# Reading the interface between a minibinder and fluoroacetyl-CoA thioesterase

Our starting design is an 86-residue minibinder set against a helix near the end of its target, fluoroacetyl-CoA thioesterase from Pseudomonadota. Every structure and binding change described here is a computational prediction, not an experimental observation.

Target sequence: MALSVGLTNSEEIVVTEALTVPAMAHAFGSFTSMPPVFATAFMVAFAEYACLQLADEHLPPEQRTVGTHVDLSHLAATPIGMRVTANVELVEVEGRKLRYRVECRDEKDVICEGFHERAVIDVAKFGGRLAAKSQAA

Starting design: GEKVNYSKYISENLVENGVEEAKMVTEGMSPEKQIKYLEEDYDFYSYALEDYKEEEETEEDKKLIKKLEALLKSLKAMIEEVKKQQ

The binder's opening loop lays V4, Y6 and Y9 along the target helix, from G127 to Q135. Its first helix brings L14, E21 and M24 to the target's K125 and R96, and the following loop places E27 near the target's E94. From its second helix, Y37, E40, D41, F44, Y45 and Y47 meet the target between K125 and A132.

Substitutions are always in the binder. Each trial is built on, and compared with, the best design so far, called the reference.

## Trial 1: L14P

Problem: Does L14P leave the target bound more firmly than the reference does?

Solution: No, less firmly, the model predicts. L14 rests against the target's K125, whereas the proline variant has no reliable placement. Proline lacks a backbone NH and may disturb the first helix. We keep the starting design.

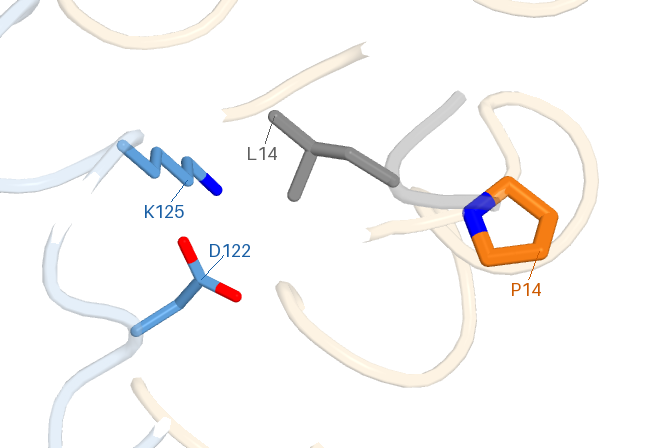
L14P, overlaid on the earlier pose near the target's D122 and K125, with the old side chain gray, the new one orange and target residues blue. Here and below, any dashes link polar atoms that lie close in one sampled model; a bond that most other predictions lack is treated as absent in the text.

## Trial 2: N13E+M24E+E27I

Problem: Is N13E+M24E+E27I better, worse or the same for binding?

Solution: Better, by prediction. E24 forms a salt bridge with the target's R96, where methionine offered packing and a backbone hydrogen bond. I27 still touches the target's E94 but no longer sets one negative charge beside another. Position 13 has no lasting contact either way. Improved charge matching is a plausible cause, though no substitution is isolated. This variant becomes the reference.

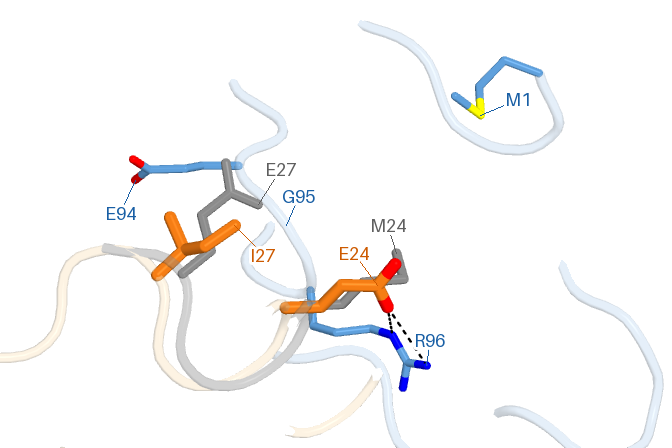
M24E and E27I beside the target's E94, G95 and R96.

## Trial 3: F44L

Problem: Does F44L reduce binding to the target?

Solution: No, it increases predicted binding. In the second helix, phenylalanine lies against the target's K125, G128 and R129; leucine touches only K125 and G128. Glycine leaves the target backbone exposed, and a compact hydrophobic side chain may fit there more comfortably than a rigid ring. L44 is carried forward.

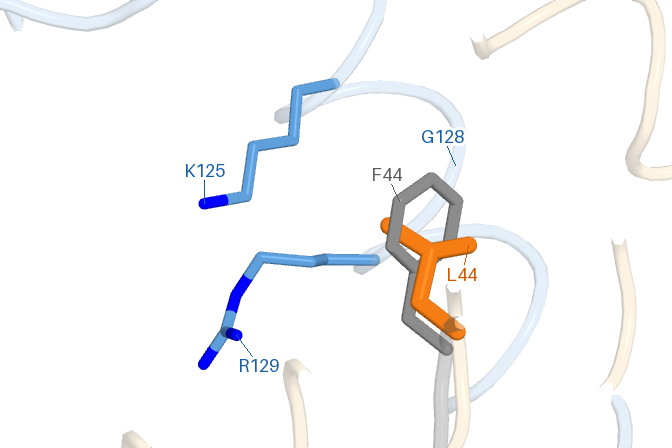
F44L against the target's K125, G128 and R129.

## Trial 4: Y6M

Problem: Does Y6M hurt binding?

Solution: Yes, in the model it does. The loop's tyrosine covers the target's A131 and A132, while methionine shifts to G128. The binder's V4 gains a backbone hydrogen bond to the target's Q135, but a broad ring probably covers the alanines better than a flexible chain can. Y6 stays.

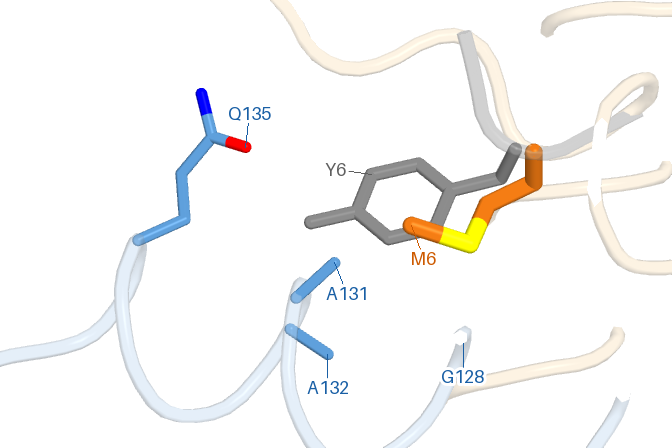
Y6M near the target's G128, A131, A132 and Q135.

## Trial 5: E40V

Problem: Which binds more strongly, E40V or the reference?

Solution: The reference is predicted to. Valine touches the target's R129 but cannot replace glutamate's salt bridge to it. A new hydrogen bond from the binder's Y6 to the backbone of the target's A131 apparently does not compensate. E40 stays.

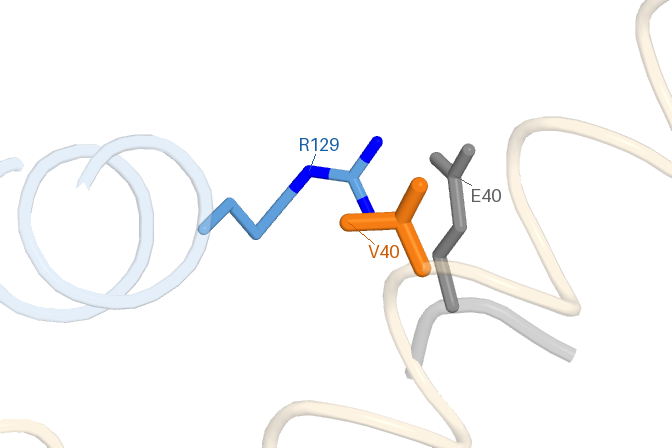
E40V facing the target's R129.

## Trial 6: E2K+L14V

Problem: Does E2K+L14V give a firmer hold on the target?

Solution: Yes, the computed hold is firmer. Position 2, in the opening loop, goes from grazing the target's Q135 to making a backbone hydrogen bond with it. V14 preserves leucine's contact with the target's K125, and the binder's L44 now reaches R129. We cannot divide the credit between the substitutions, and both enter the reference.

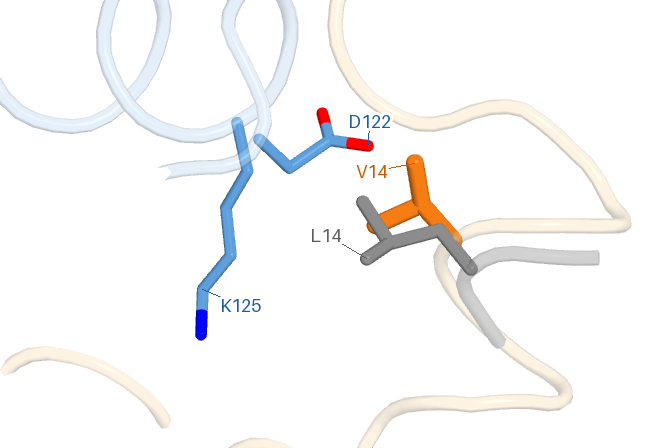
L14V beside the target's D122 and K125.

## Trial 7: K8E+L44F

Problem: How does K8E+L44F compare with the reference: better, worse or the same?

Solution: Its predicted binding is far worse. Loop position 8 has no persistent contact, and F44 touches the same target residues as leucine. The binder's V14 loses the target's K125, while Y45 gains a hydrogen bond to it. The direction agrees with trial 3, but the contacts do not explain so large a drop, and K8E may contribute. Neither is kept.

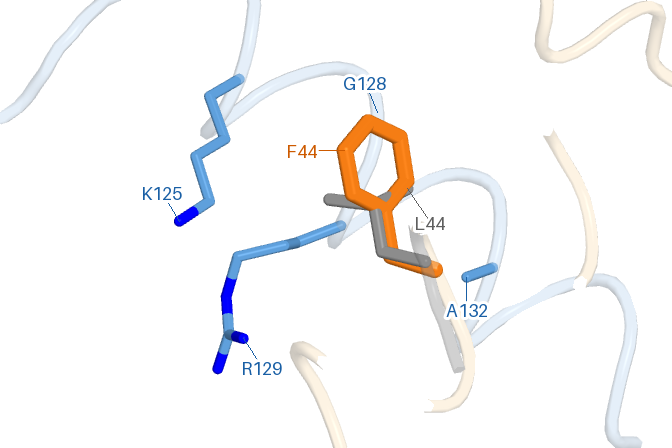
L44F among the target's K125, G128, R129 and A132.

## Trial 8: Y9N+L44F

Problem: Does Y9N+L44F reduce binding?

Solution: Yes, predicted binding falls sharply, and the binder's position becomes uncertain. In the reference, Y9 lies across the target's G127, G128 and A131, a flat patch that small, polar asparagine would probably cover poorly. The previously less favored F44 also returns, so we cannot blame Y9N alone. The reference stands.

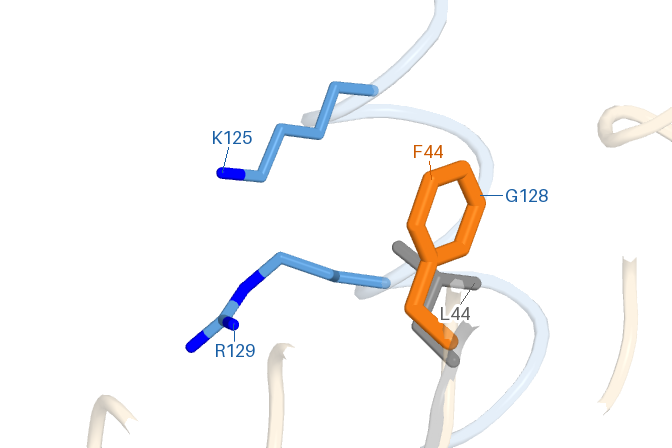
L44F near the target's K125, G128 and R129.

## Trial 9: I10V+E21S+Y45P

Problem: Does I10V+E21S+Y45P hurt binding?

Solution: Yes, badly, according to the model. S21 trades glutamate's salt bridges with the target's R96 and K125 for hydrogen bonds to those residues and D122. P45 gives up tyrosine's contact with K125, and the binder's V14, L44 and Y47 also lose contacts. Position 10 stays off the interface. Lost charge pairing and a proline in the second helix are both plausible causes. None is retained.

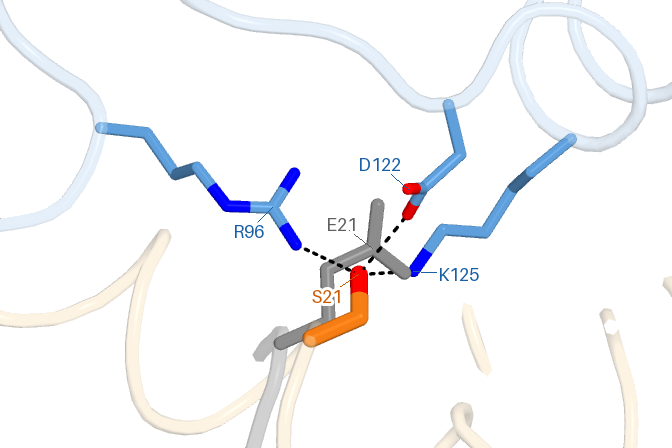
E21S among the target's R96, D122 and K125.

## Trial 10: E40T+L44E

Problem: Rank E40T+L44E against the reference: which binds more strongly?

Solution: The reference, by a wide predicted margin; the variant finds no dependable binding position. Threonine cannot reproduce E40's salt bridge with the target's R129. Glutamate at 44 might seem suited to the target's K125 and R129, but it would also put a charge over G128, where burial is likely costly. Both are discarded.

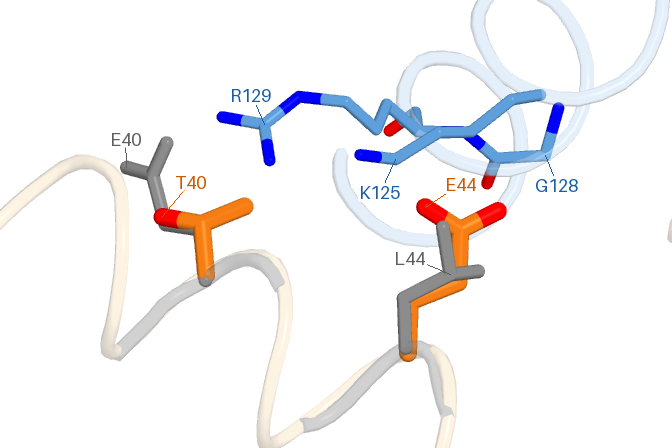
E40T+L44E overlaid on the earlier pose, with the target's K125, G128 and R129.

## Trial 11: E24A+I27V+E40D

Problem: Does E24A+I27V+E40D leave the target more firmly bound?

Solution: No, less firmly in the prediction. A24 retains packing and a backbone hydrogen bond with the target's R96 but loses the salt bridge. V27 still touches the target's E94, and D40 still pairs with R129. The missing charge at 24 is the clearest suspect, although the other shortened side chains may matter. The reference is unchanged.

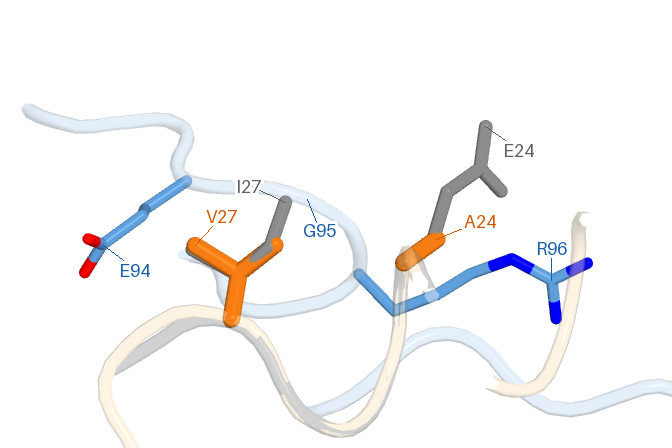
E24A and I27V beside the target's E94, G95 and R96.

## Trial 12: V14E

Problem: Is V14E better, worse or the same for binding?

Solution: Worse, the model says. Glutamate keeps valine's contact with the target's K125 and adds a salt bridge. However, it sits close to the target's acidic D122, as the binder's E21 now does too. Repulsion probably outweighs the new pairing, so we must consider a charge's whole neighborhood. V14 stays.

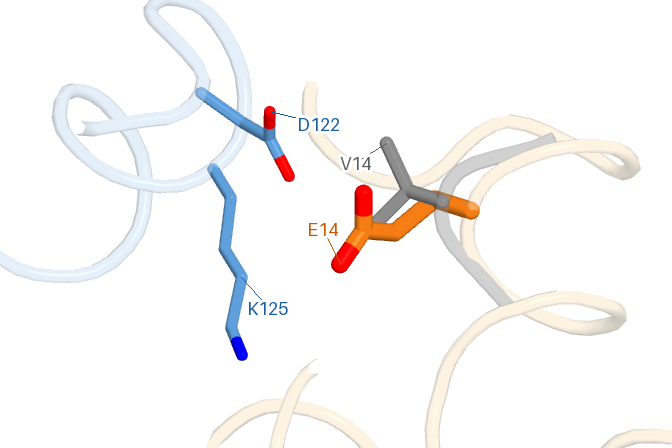
V14E near the target's D122 and K125.

## Trial 13: E24R

Problem: Does E24R reduce binding to the target?

Solution: Yes, it reduces computed binding. Glutamate's salt bridge, packing and backbone hydrogen bond with the target's R96 give way to a contact with G95, and the binder's V14 loses K125. Reversing the charge opposite R96 probably turns attraction into repulsion. E24 stays.

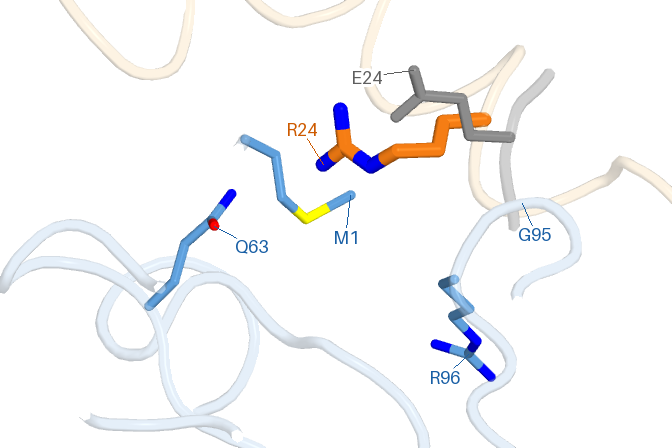
E24R near the target's G95 and R96.

## Trial 14: V14E+G28S+E40Q

Problem: Does V14E+G28S+E40Q hurt binding?

Solution: Yes, the predicted harm is large, and no convincing placement emerges. V14E was unfavorable alone, and neutral Q40 cannot form a salt bridge with the target's R129. G28 only brushes the target's E94, though replacing a loop glycine could restrict the backbone. Their separate effects are unresolved, and none is kept.

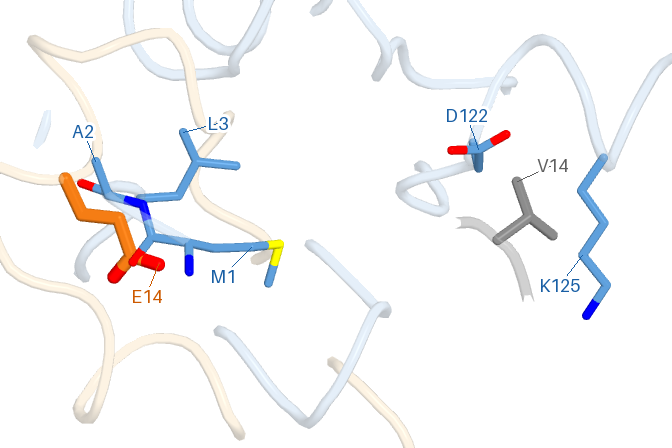
V14E overlaid on the earlier pose, near the target's D122 and K125.

## Trial 15: E21D+V25M

Problem: Which binds more strongly, E21D+V25M or the reference?

Solution: The variant appears stronger in the model. D21 keeps the salt bridges to the target's R96 and K125, and M25 lies against R96 as valine did. Positions 14, 21 and 44 all lose packing against K125, so the contacts offer no clear explanation. The shorter acid and longer hydrophobic chain may simply fit better together. Both are carried forward.

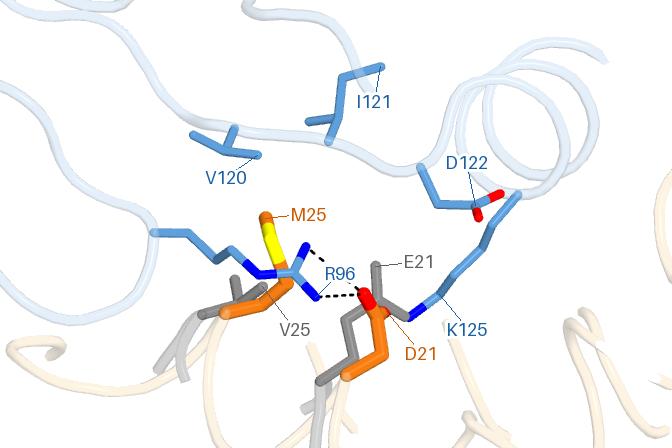
E21D+V25M near the target's R96, D122 and K125.

## Trial 16: Y6S+Y9A+A22F

Problem: Does Y6S+Y9A+A22F hold the target more firmly than the reference?

Solution: No, far less firmly by prediction, with no settled pose. In the reference, the two tyrosines cover the target's G127, G128, A131 and A132, and Y6 hydrogen-bonds to Q135 and the A132 backbone. Serine and alanine probably leave this surface uncovered. A22 has no regular target contact, and phenylalanine's effect there is unknown. We keep the reference.

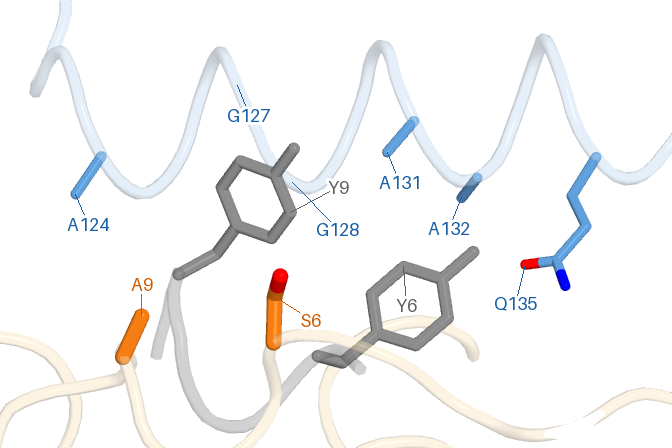
Y6S and Y9A overlaid on the earlier pose, along the target's G127, G128, A131, A132 and Q135.

## Trial 17: Y9Q+L44Q

Problem: Is Y9Q+L44Q better, worse or the same for binding?

Solution: Far worse in the calculation, which cannot place the binder reliably. Y9 and L44 both rest on the target's G128, one from the loop and one from the second helix. Polar glutamines likely make a poor substitute for that hydrophobic cover. Neither is adopted.

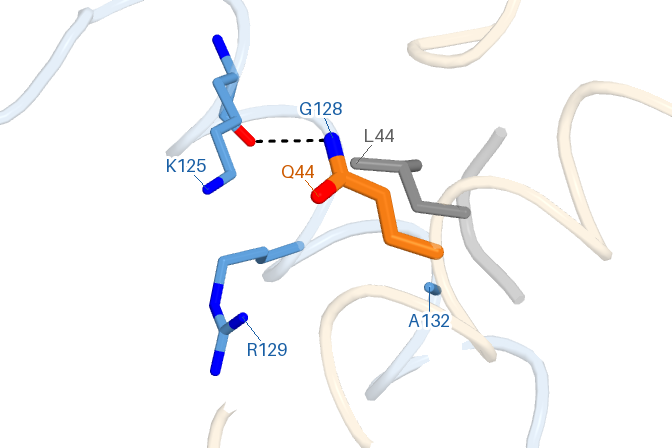
L44Q near the target's K125, G128, R129 and A132.

## Trial 18: Y9F+V14T+I27M

Problem: Does Y9F+V14T+I27M reduce binding?

Solution: Yes, predicted binding drops. F9 keeps tyrosine's contacts and adds the target's A124, while T14, like valine, only skims K125. M27 retains the target's E94 and G95 and adds a backbone hydrogen bond to K97. Elsewhere, the binder's Y37 loses its hydrogen bond to K125, and L44 exchanges R129 for K125. These mixed changes single out no cause. The reference stays.

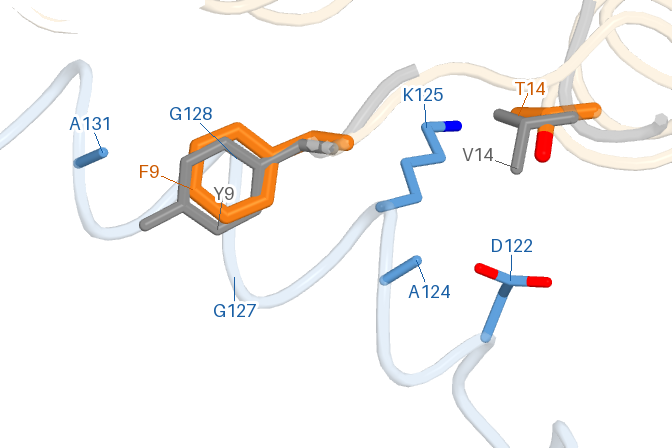
Y9F and V14T near the target's A124, K125, G127, G128 and A131.

## Trial 19: D41Y

Problem: Does D41Y hurt binding?

Solution: Yes, severely in the model, leaving no trustworthy pose. From the second helix, D41 forms salt bridges with the target's K125 and R129. Tyrosine removes the charge and adds bulk, either of which could disrupt this arrangement. D41 stays.

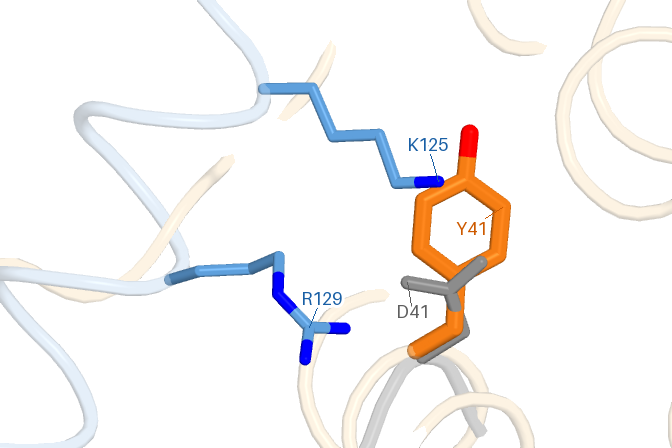
D41Y overlaid on the earlier pose, beside the target's K125 and R129.

## The resulting design

The best design comes from trial 15 and carries E2K+N13E+L14V+E21D+M24E+V25M+E27I+F44L. Its predicted binding is far better than the starting design's, and its interface is modelled with confidence.

Final design: GKKVNYSKYISEEVVENGVEDAKEMTIGMSPEKQIKYLEEDYDLYSYALEDYKEEEETEEDKKLIKKLEALLKSLKAMIEEVKKQQ

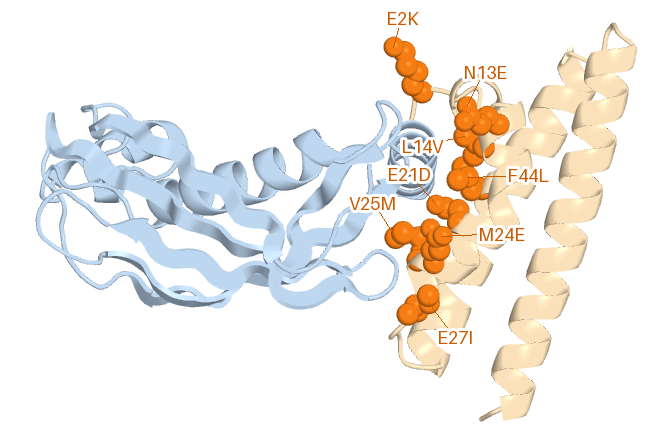
The final complex, with the target pale blue, the binder pale orange and side chains that differ from the start as orange spheres.

## What this target wants from a binder

The predictions favor acidic side chains facing the target's R96, K125 and R129. Binder D41 spans K125 and R129, E40 pairs with R129, D21 joins R96 to K125, and E24 pairs with R96. Single substitutions support the acids at 24, 40 and 41; the evidence at 21 comes from combinations.

They also favor hydrophobic cover over the target helix's glycines and alanines: tyrosine rings at binder positions 6 and 9, and leucine in preference to phenylalanine at 44. V14, M25 and I27 supply nonpolar side chains near the target's K125, R96 and E94, respectively, though each arrived with other substitutions.

The predictions argue against an acid at 14 near the target's D122, a positive charge at 24, and proline in the binder's helices. Variants with small or polar replacements at 9, or polar ones at 44, also fare poorly, though always in combination. Extra contacts alone are no guarantee: the favored designs match each side chain's charge and size to its surroundings.